# Side-chain changes in a nanobody against a Janibacter anti-sigma factor antagonist

Target, the anti-sigma factor antagonist from Janibacter: MALTISTSNSNGAVVVHCTGEIDVSTASQLRDAVQQVILGGSRSVAIDMTGVSFMDSTGLGVVVGRLKTLRREGGTLTIAATAERVRRVFEITGLDKVFVLYRDPADAARAAAETTG

Starting nanobody, numbered sequentially along its chain: EVQLVESGGGVVQPGGSLRLSCAASGFTSDAIFMYWYRQAAGIERELIASIFDDGYTYYVDSVKGRFTISRDNSENTMYLQMNSLRAEDTGLYYCAKIFRGVNLGGYSSIDELAVWGQGTLVTVSS

Predicted complex (target, then binder):
Amino acid sequence: MALTISTSNSNGAVVVHCTGEIDVSTASQLRDAVQQVILGGSRSVAIDMTGVSFMDSTGLGVVVGRLKTLRREGGTLTIAATAERVRRVFEITGLDKVFVLYRDPADAARAAAETTG
Amino acid sequence: EVQLVESGGGVVQPGGSLRLSCAASGFTSDAIFMYWYRQAAGIERELIASIFDDGYTYYVDSVKGRFTISRDNSENTMYLQMNSLRAEDTGLYYCAKIFRGVNLGGYSSIDELAVWGQGTLVTVSS
Repeated sequence: MALTISTSNSNGAVVVHCTGEIDVSTASQLRDAVQQVILGGSRSVAIDMTGVSFMDSTGLGVVVGRLKTLRREGGTLTIAATAERVRRVFEITGLDKVFVLYRDPADAARAAAETTG
Repeated sequence: EVQLVESGGGVVQPGGSLRLSCAASGFTSDAIFMYWYRQAAGIERELIASIFDDGYTYYVDSVKGRFTISRDNSENTMYLQMNSLRAEDTGLYYCAKIFRGVNLGGYSSIDELAVWGQGTLVTVSS
């Protein structure tokens, strides 16, 4: 049930690296981490979920909320995920039509920077 | 137990309008993802619009600009305003909701994951 978050800069975007589980007990950590990146002035953000093993509807709602916030500021949010179980979460909720899912965090970061431009 | 009930379907001429409603009853928890699907005869159910907890909306190309999804948080009700209706919009319209705290990783499809209404029929004919 733990979630560990770190950030890095890649290809003109800030990458938010997530490891663990994103659920009702941890989703606020992700929300706050992305919010701090936005408040710091970044508009191109990638969430690296390649280390995420589980995500519930609360966690997914946080991701969408951060997208809406970034879009209001003229920014972009992209996703990297490799576990098919996590990628399926986007597919069954229809969010694969809203987000392009990358497998490599570097590709997600590049796409975020290119789209924000 | 949460139950969803659609209403507002009917028969309308091409170019006409209808407004569909989806109300939830029973135990209430906040829905995070809310959807309208439609099913024409002989075809699989297709997503046509969604609205999320934070107000973000999505529409498929075939309805974009003609349909508007909205919600009323105080009444836990979702709406679909359908304008400029066409014959190809004929079908059974379902609402679906995914509530807060649902374990998404334990299911293989939205059919099992979401709570569904019974459907309301829309017929567009001259």

All structures and binding outcomes below were predicted, with no experimental measurements behind them.

## 1. I32→R + Y35→T

With I32→R + Y35→T, the modelled complex seemed far more loosely bound than that of the starting nanobody, the initial reference. In the binder's CDR1, I32 had rested against target S57, while Y35 had contacted target T93 and hydrogen-bonded to its backbone. No reliable pose emerged, but threonine was probably too short to keep that bond.

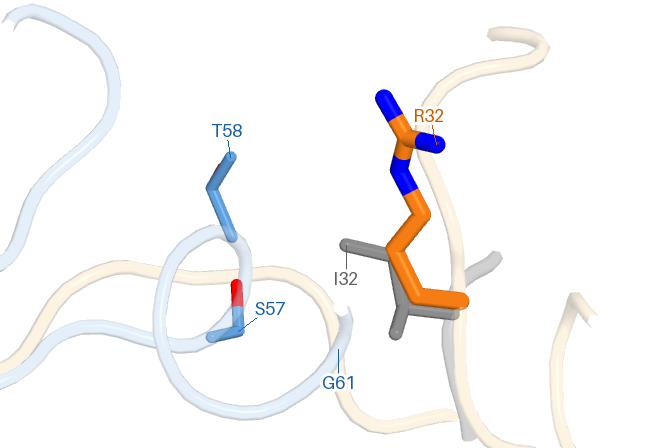
I32→R overlaid on the reference pose near target S57, T58 and G61, with the old side chain gray, the new orange and target residues blue. These views use one predicted model apiece and draw its polar contacts as dashes; the text counts only contacts that most of the models share.

## 2. F33→N + R100→W

F33→N + R100→W was a large predicted loss for binding. Binder F33 in CDR1 had covered target S57, L60 and L95, whereas R100 in CDR3 had only grazed target S57 and T58. The new contacts were uncertain, although a small polar amide would be a poor partner for two leucines.

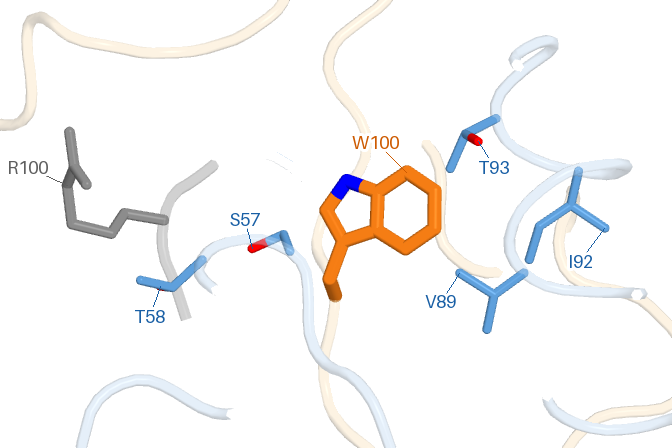
R100→W overlaid on the reference pose near target S57, T58 and I92.

## 3. Y35→V + R100→F

Adding Y35→V + R100→F to the binder was expected to make binding weaker. Valine lacked a hydroxyl to offer the backbone of target T93, and phenylalanine removed a charge from the interface's edge. The design could not be placed confidently, and neither change was isolated.

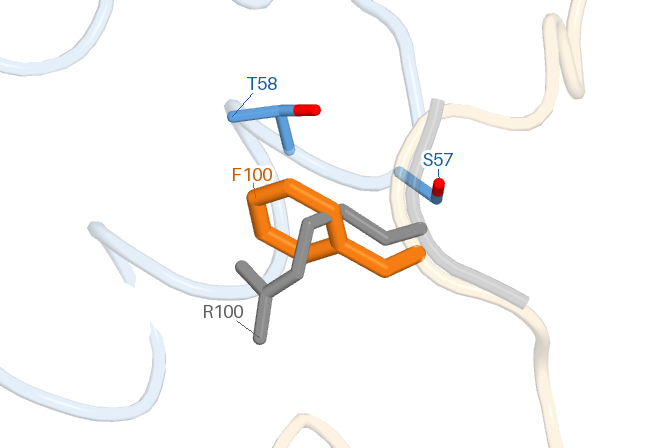
R100→F beside target S57 and T58.

## 4. Y58→R + N103→G

Y58→R + N103→G in the binder weakened predicted binding to the target. Y58 in CDR2 had lain against target K97 and V98, and N103 in CDR3 against target F54. The pose was unresolved; arginine may have repelled the lysine, while glycine left no side chain to meet the phenylalanine.

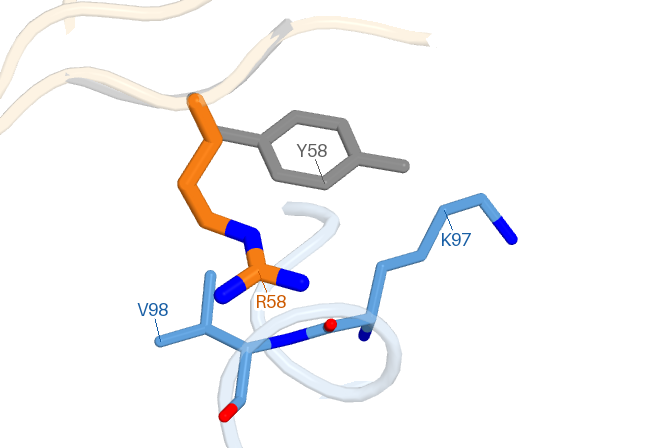
Y58→R overlaid on the reference pose near target K97 and V98.

## 5. L104→A + I110→L

Against the target, L104→A + I110→L made for a worse predicted binder. In CDR3, L104 had nestled among target D56, S57, L60, V89 and T93, whereas I110 had scarcely reached target I92. Lost leucine packing was a plausible cause, though no dependable pose confirmed it.

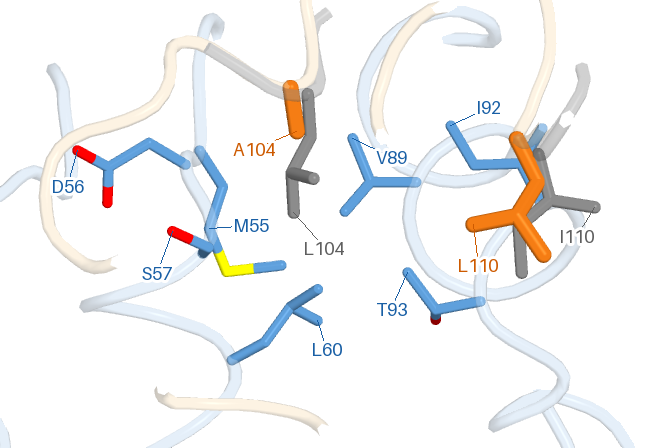
L104→A + I110→L with target L60, V89, I92 and T93.

## 6. F33→I + Y56→R

Under F33→I + Y56→R, the interface was predicted to become weaker. Y56 in CDR2 had contacted the target's helical residues V64, L67, R71 and V98, also hydrogen-bonding to R71. The new arrangement was uncertain, but a positive charge near that arginine, or loss of the binder's F33 ring, could have been costly.

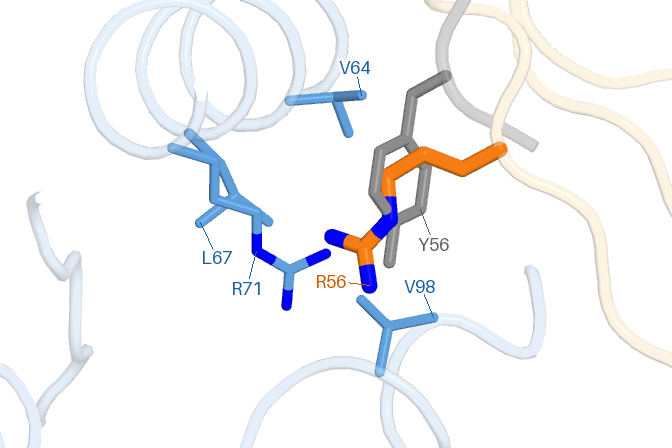
Y56→R with target V64, L67, R71 and V98.

## 7. F33→H + N103→M

With F33→H + N103→M, the computed complex seemed much more loosely bound and had no trustworthy pose. Histidine kept a ring but brought polarity to a position facing target L60 and L95. Its effect could not be separated from replacing the asparagine beside target F54.

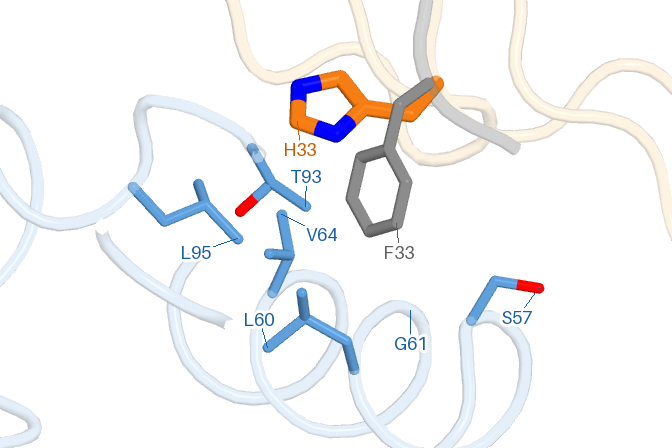
F33→H overlaid on the reference pose near target S57, L60 and L95.

## 8. F33→W + V102→Y

F33→W + V102→Y was a loss for predicted binding. V102 in CDR3 had hydrogen-bonded to target S57 through its backbone, so a larger side chain offered no obvious benefit. Tryptophan may have crowded target L60 and L95, although the geometry remained undetermined.

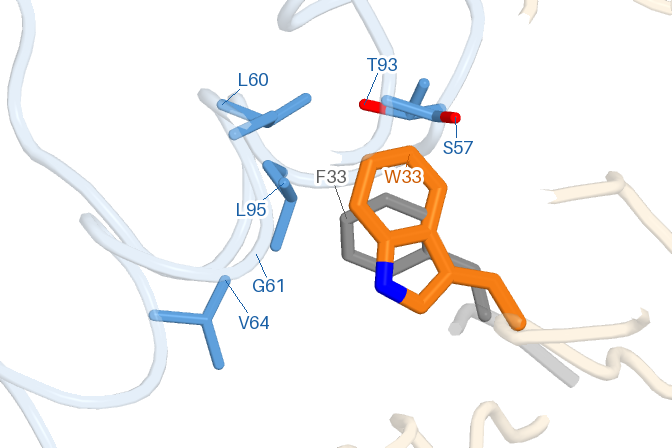
F33→W with target S57, L60, V64 and L95.

## 9. V102→Y + L104→T

Adding V102→Y + L104→T was expected to weaken binding. No reliable structure showed whether binder Y102 kept the bonds to target S57. Threonine, like alanine earlier, probably filled the space beside target L60 and V89 less well than leucine.

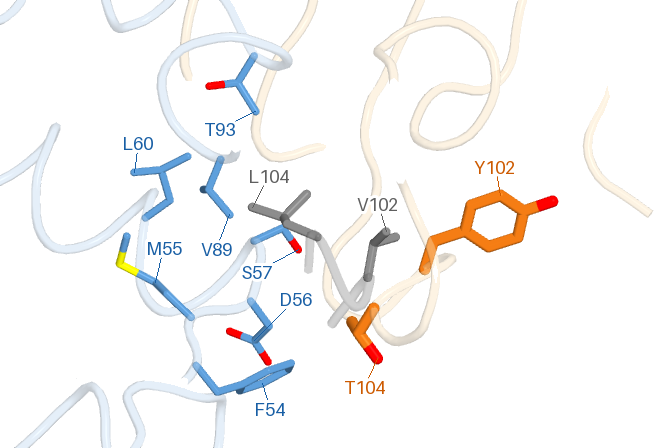
V102→Y + L104→T overlaid on the reference pose near target S57, L60 and V89.

## 10. D54→Y + Y56→H

D54→Y + Y56→H in the binder's CDR2 left predicted binding about as it was. Y54 lost the hydrogen bond to target G65 but touched both G61 and G65 and kept its backbone bond to target K68. H56 still bonded to target R71 and contacted V98, but no longer reached V64 or L67. Binder I32 and Y58 also lost contact with target S57 and V98, respectively. This region appeared tolerant, and the starting nanobody remained the reference.

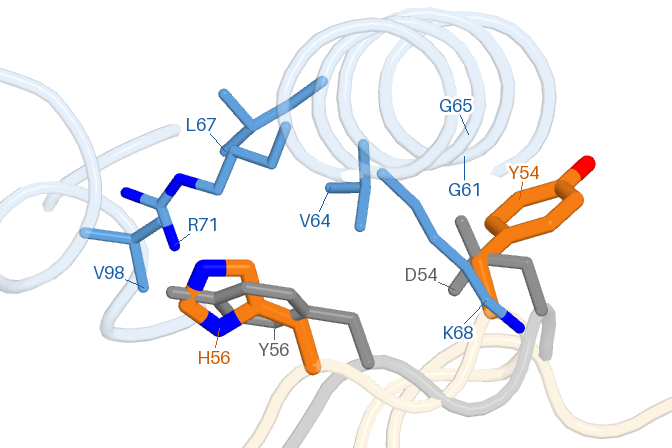
D54→Y + Y56→H with target G61, G65, K68 and R71.

## 11. Y35→R + L104→Y

Y35→R + L104→Y made for a worse binder in the prediction, with no well-defined pose. Both original residues had contacted target T93. Arginine may have reproduced the tyrosine's packing and hydrogen bond poorly, while binder Y104 may have been too bulky for the leucine's site.

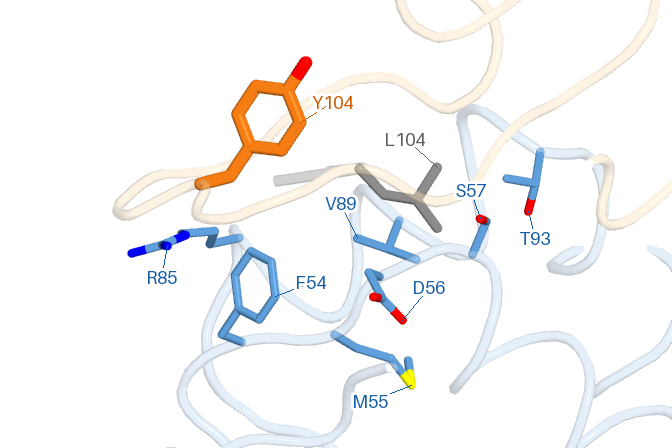
L104→Y overlaid on the reference pose near target M55, V89 and T93.

## 12. V102→A + G105→F

Under V102→A + G105→F, the modelled interface became much stronger. G105 in CDR3 had only brushed the target, whereas F105 lay against target loop residues S53, F54 and M55 and helical residues R85, V86 and V89. Binder L104 gained packing and a backbone-to-backbone hydrogen bond with target M55, and binder L47 reached target K97.

Binder A102 kept the backbone bonds to target S57. The contacts therefore suggested that the new ring helped by filling a vacant, largely nonpolar site, though it was not tested alone. This design became the reference.

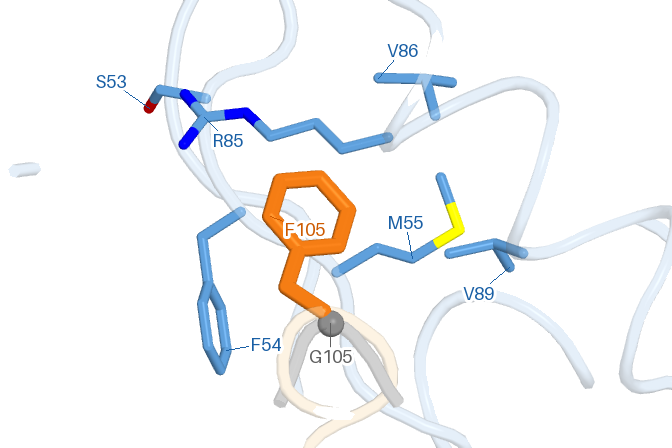
G105→F with target S53, F54, M55, R85, V86 and V89.

## 13. N103→V + L104→F

With N103→V + L104→F, the predicted complex seemed far looser than the new reference. Binder V103 still touched target F54, but F104, while reaching target T93, lost both packing and the backbone bond with target M55. The binder's G101 bond to target T58 and its L47 contact with target K97 also disappeared. A rigid ring or a branched neighbour may have displaced the CDR3 backbone.

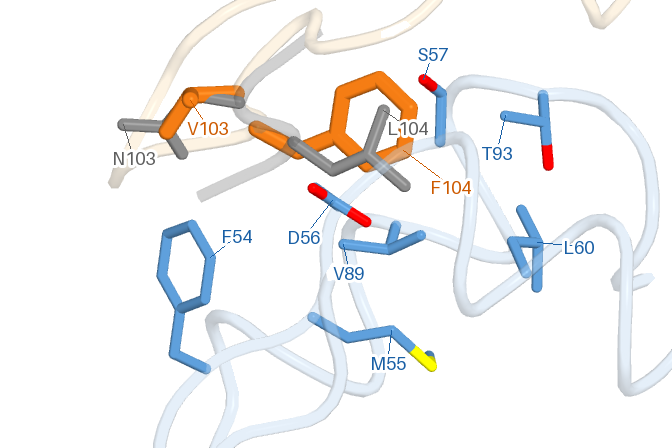
N103→V + L104→F with target F54, M55, L60 and T93.

## 14. R100→K + S108→N

R100→K + S108→N was roughly neutral for computed binding. In CDR3, K100 largely gave up the arginine's contact with target T58, while N108 formed a hydrogen bond to target R88, which serine had hardly touched. These effects may have been minor or offsetting, and neither change was kept.

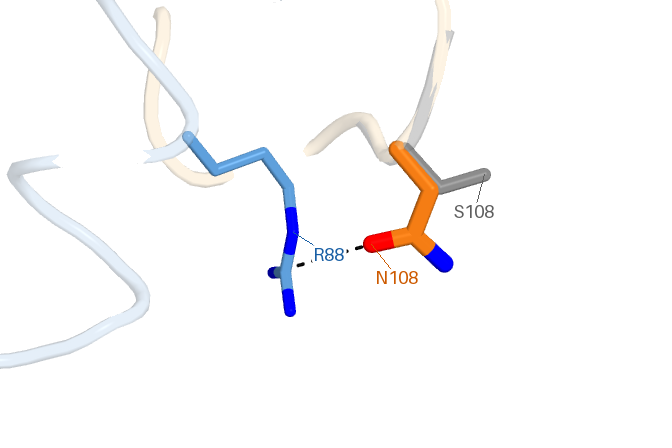
S108→N beside target R88.

## 15. Y56→I + L104→M

Adding Y56→I + L104→M was expected to make binding tighter. Binder I56 retained contact with target V64, L67, K68, R71 and V98 without the hydrogen bond to R71, suggesting that nonpolar packing sufficed there. Binder M104 lost target L60 but kept the backbone bond to target M55, perhaps helped by its flexible, unbranched side chain.

Elsewhere, binder F52 gained target G94 and V98, and binder F33 exchanged target S57 for V64. The binder's L47 contact with target K97 and its D54 bond to target G65 were lost. Neither change could be credited alone, and both entered the reference.

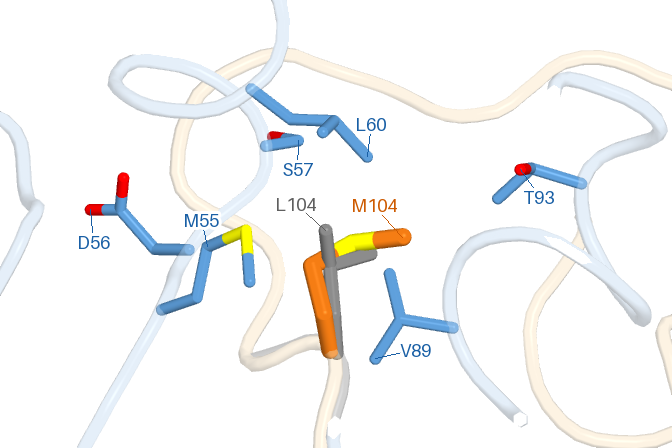
L104→M with target M55, D56, S57, L60 and V89.

## 16. Y58→W + A102→I

Y58→W + A102→I left modelled binding essentially unchanged, and the reference stood. Binder W58 leaned on target K97 as tyrosine had, and binder M104 regained target L60. I102 preserved the hydrogen bonds to target S57, consistent with a position that worked through its backbone.

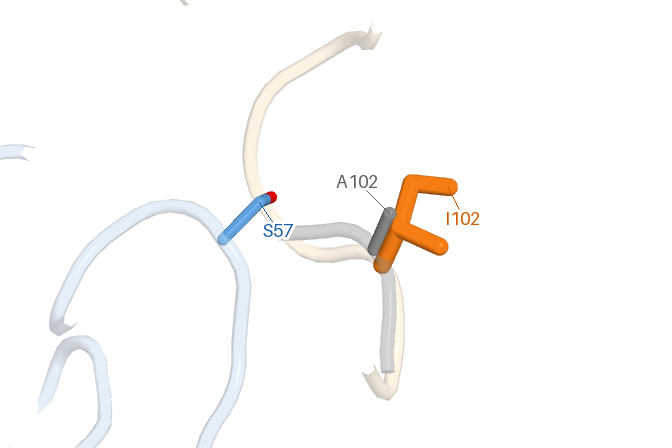
A102→I beside target S57.

## 17. N103→Q + L113→H

Against the target, N103→Q + L113→H made for a much worse predicted binder. These CDR3 positions still contacted target F54 and I92, respectively, but binder M104 lost its backbone bond to target M55 despite gaining L60. Design 13 had also replaced N103 and lost that bond, so asparagine may have supported the loop's shape. Polar histidine may also have suited target I92 poorly.

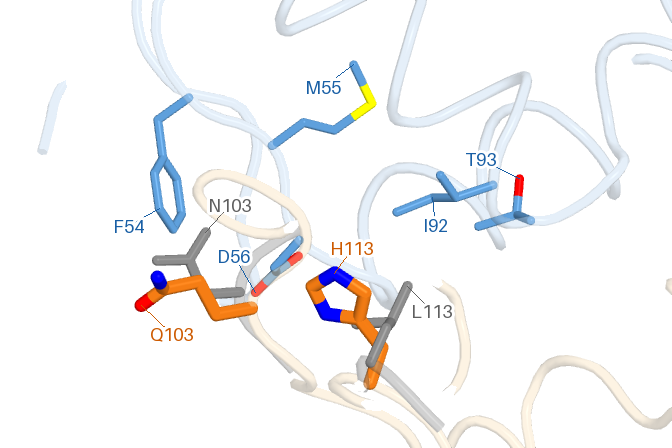
N103→Q + L113→H with target F54, M55 and I92.

## 18. S29→F + D54→E

Under S29→F + D54→E, the interface was predicted to become stronger. Binder D54 had only skimmed target K68, whereas E54, one methylene longer, formed a salt bridge with target R72. Position 29 in CDR1 made no persistent target contact before or after, so the salt bridge was the likelier explanation, though it was not isolated. Both changes were kept.

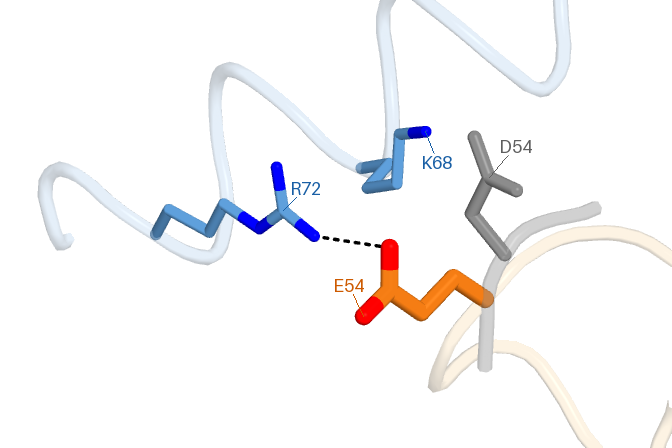
D54→E with target K68 and R72.

## Final design and target preferences

Design 18 was the best overall, with predicted binding far stronger than at the start. It carried S29→F + D54→E + Y56→I + V102→A + L104→M + G105→F.

Final sequence: EVQLVESGGGVVQPGGSLRLSCAASGFTFDAIFMYWYRQAAGIERELIASIFDEGITYYVDSVKGRFTISRDNSENTMYLQMNSLRAEDTGLYYCAKIFRGANMFGYSSIDELAVWGQGTLVTVSS

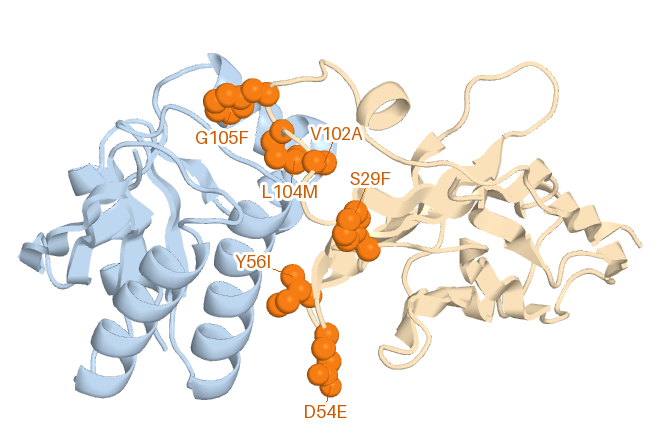
The final complex, with the target pale blue, the binder pale orange and side chains differing from the start as orange spheres.

The predictions favored a CDR3 whose backbone bonded to target M55, S57 and T58, with phenylalanine at binder position 105, methionine or leucine at 104, asparagine at 103 and leucine at 113. Position 102 accepted several aliphatic side chains. In CDR1 and CDR2, they favored F33 and F52 around target L95, Y35 at target T93, a nonpolar residue at 56, an aromatic at 58 and a glutamate at 54 reaching target R72.

Because changes came in pairs, the liabilities were inferred. The predictions disfavored designs that replaced binder F33, Y35 or N103, put small or aromatic residues at 104, placed arginine at 56 or 58 near positive target residues, or broke the backbone bond to target M55.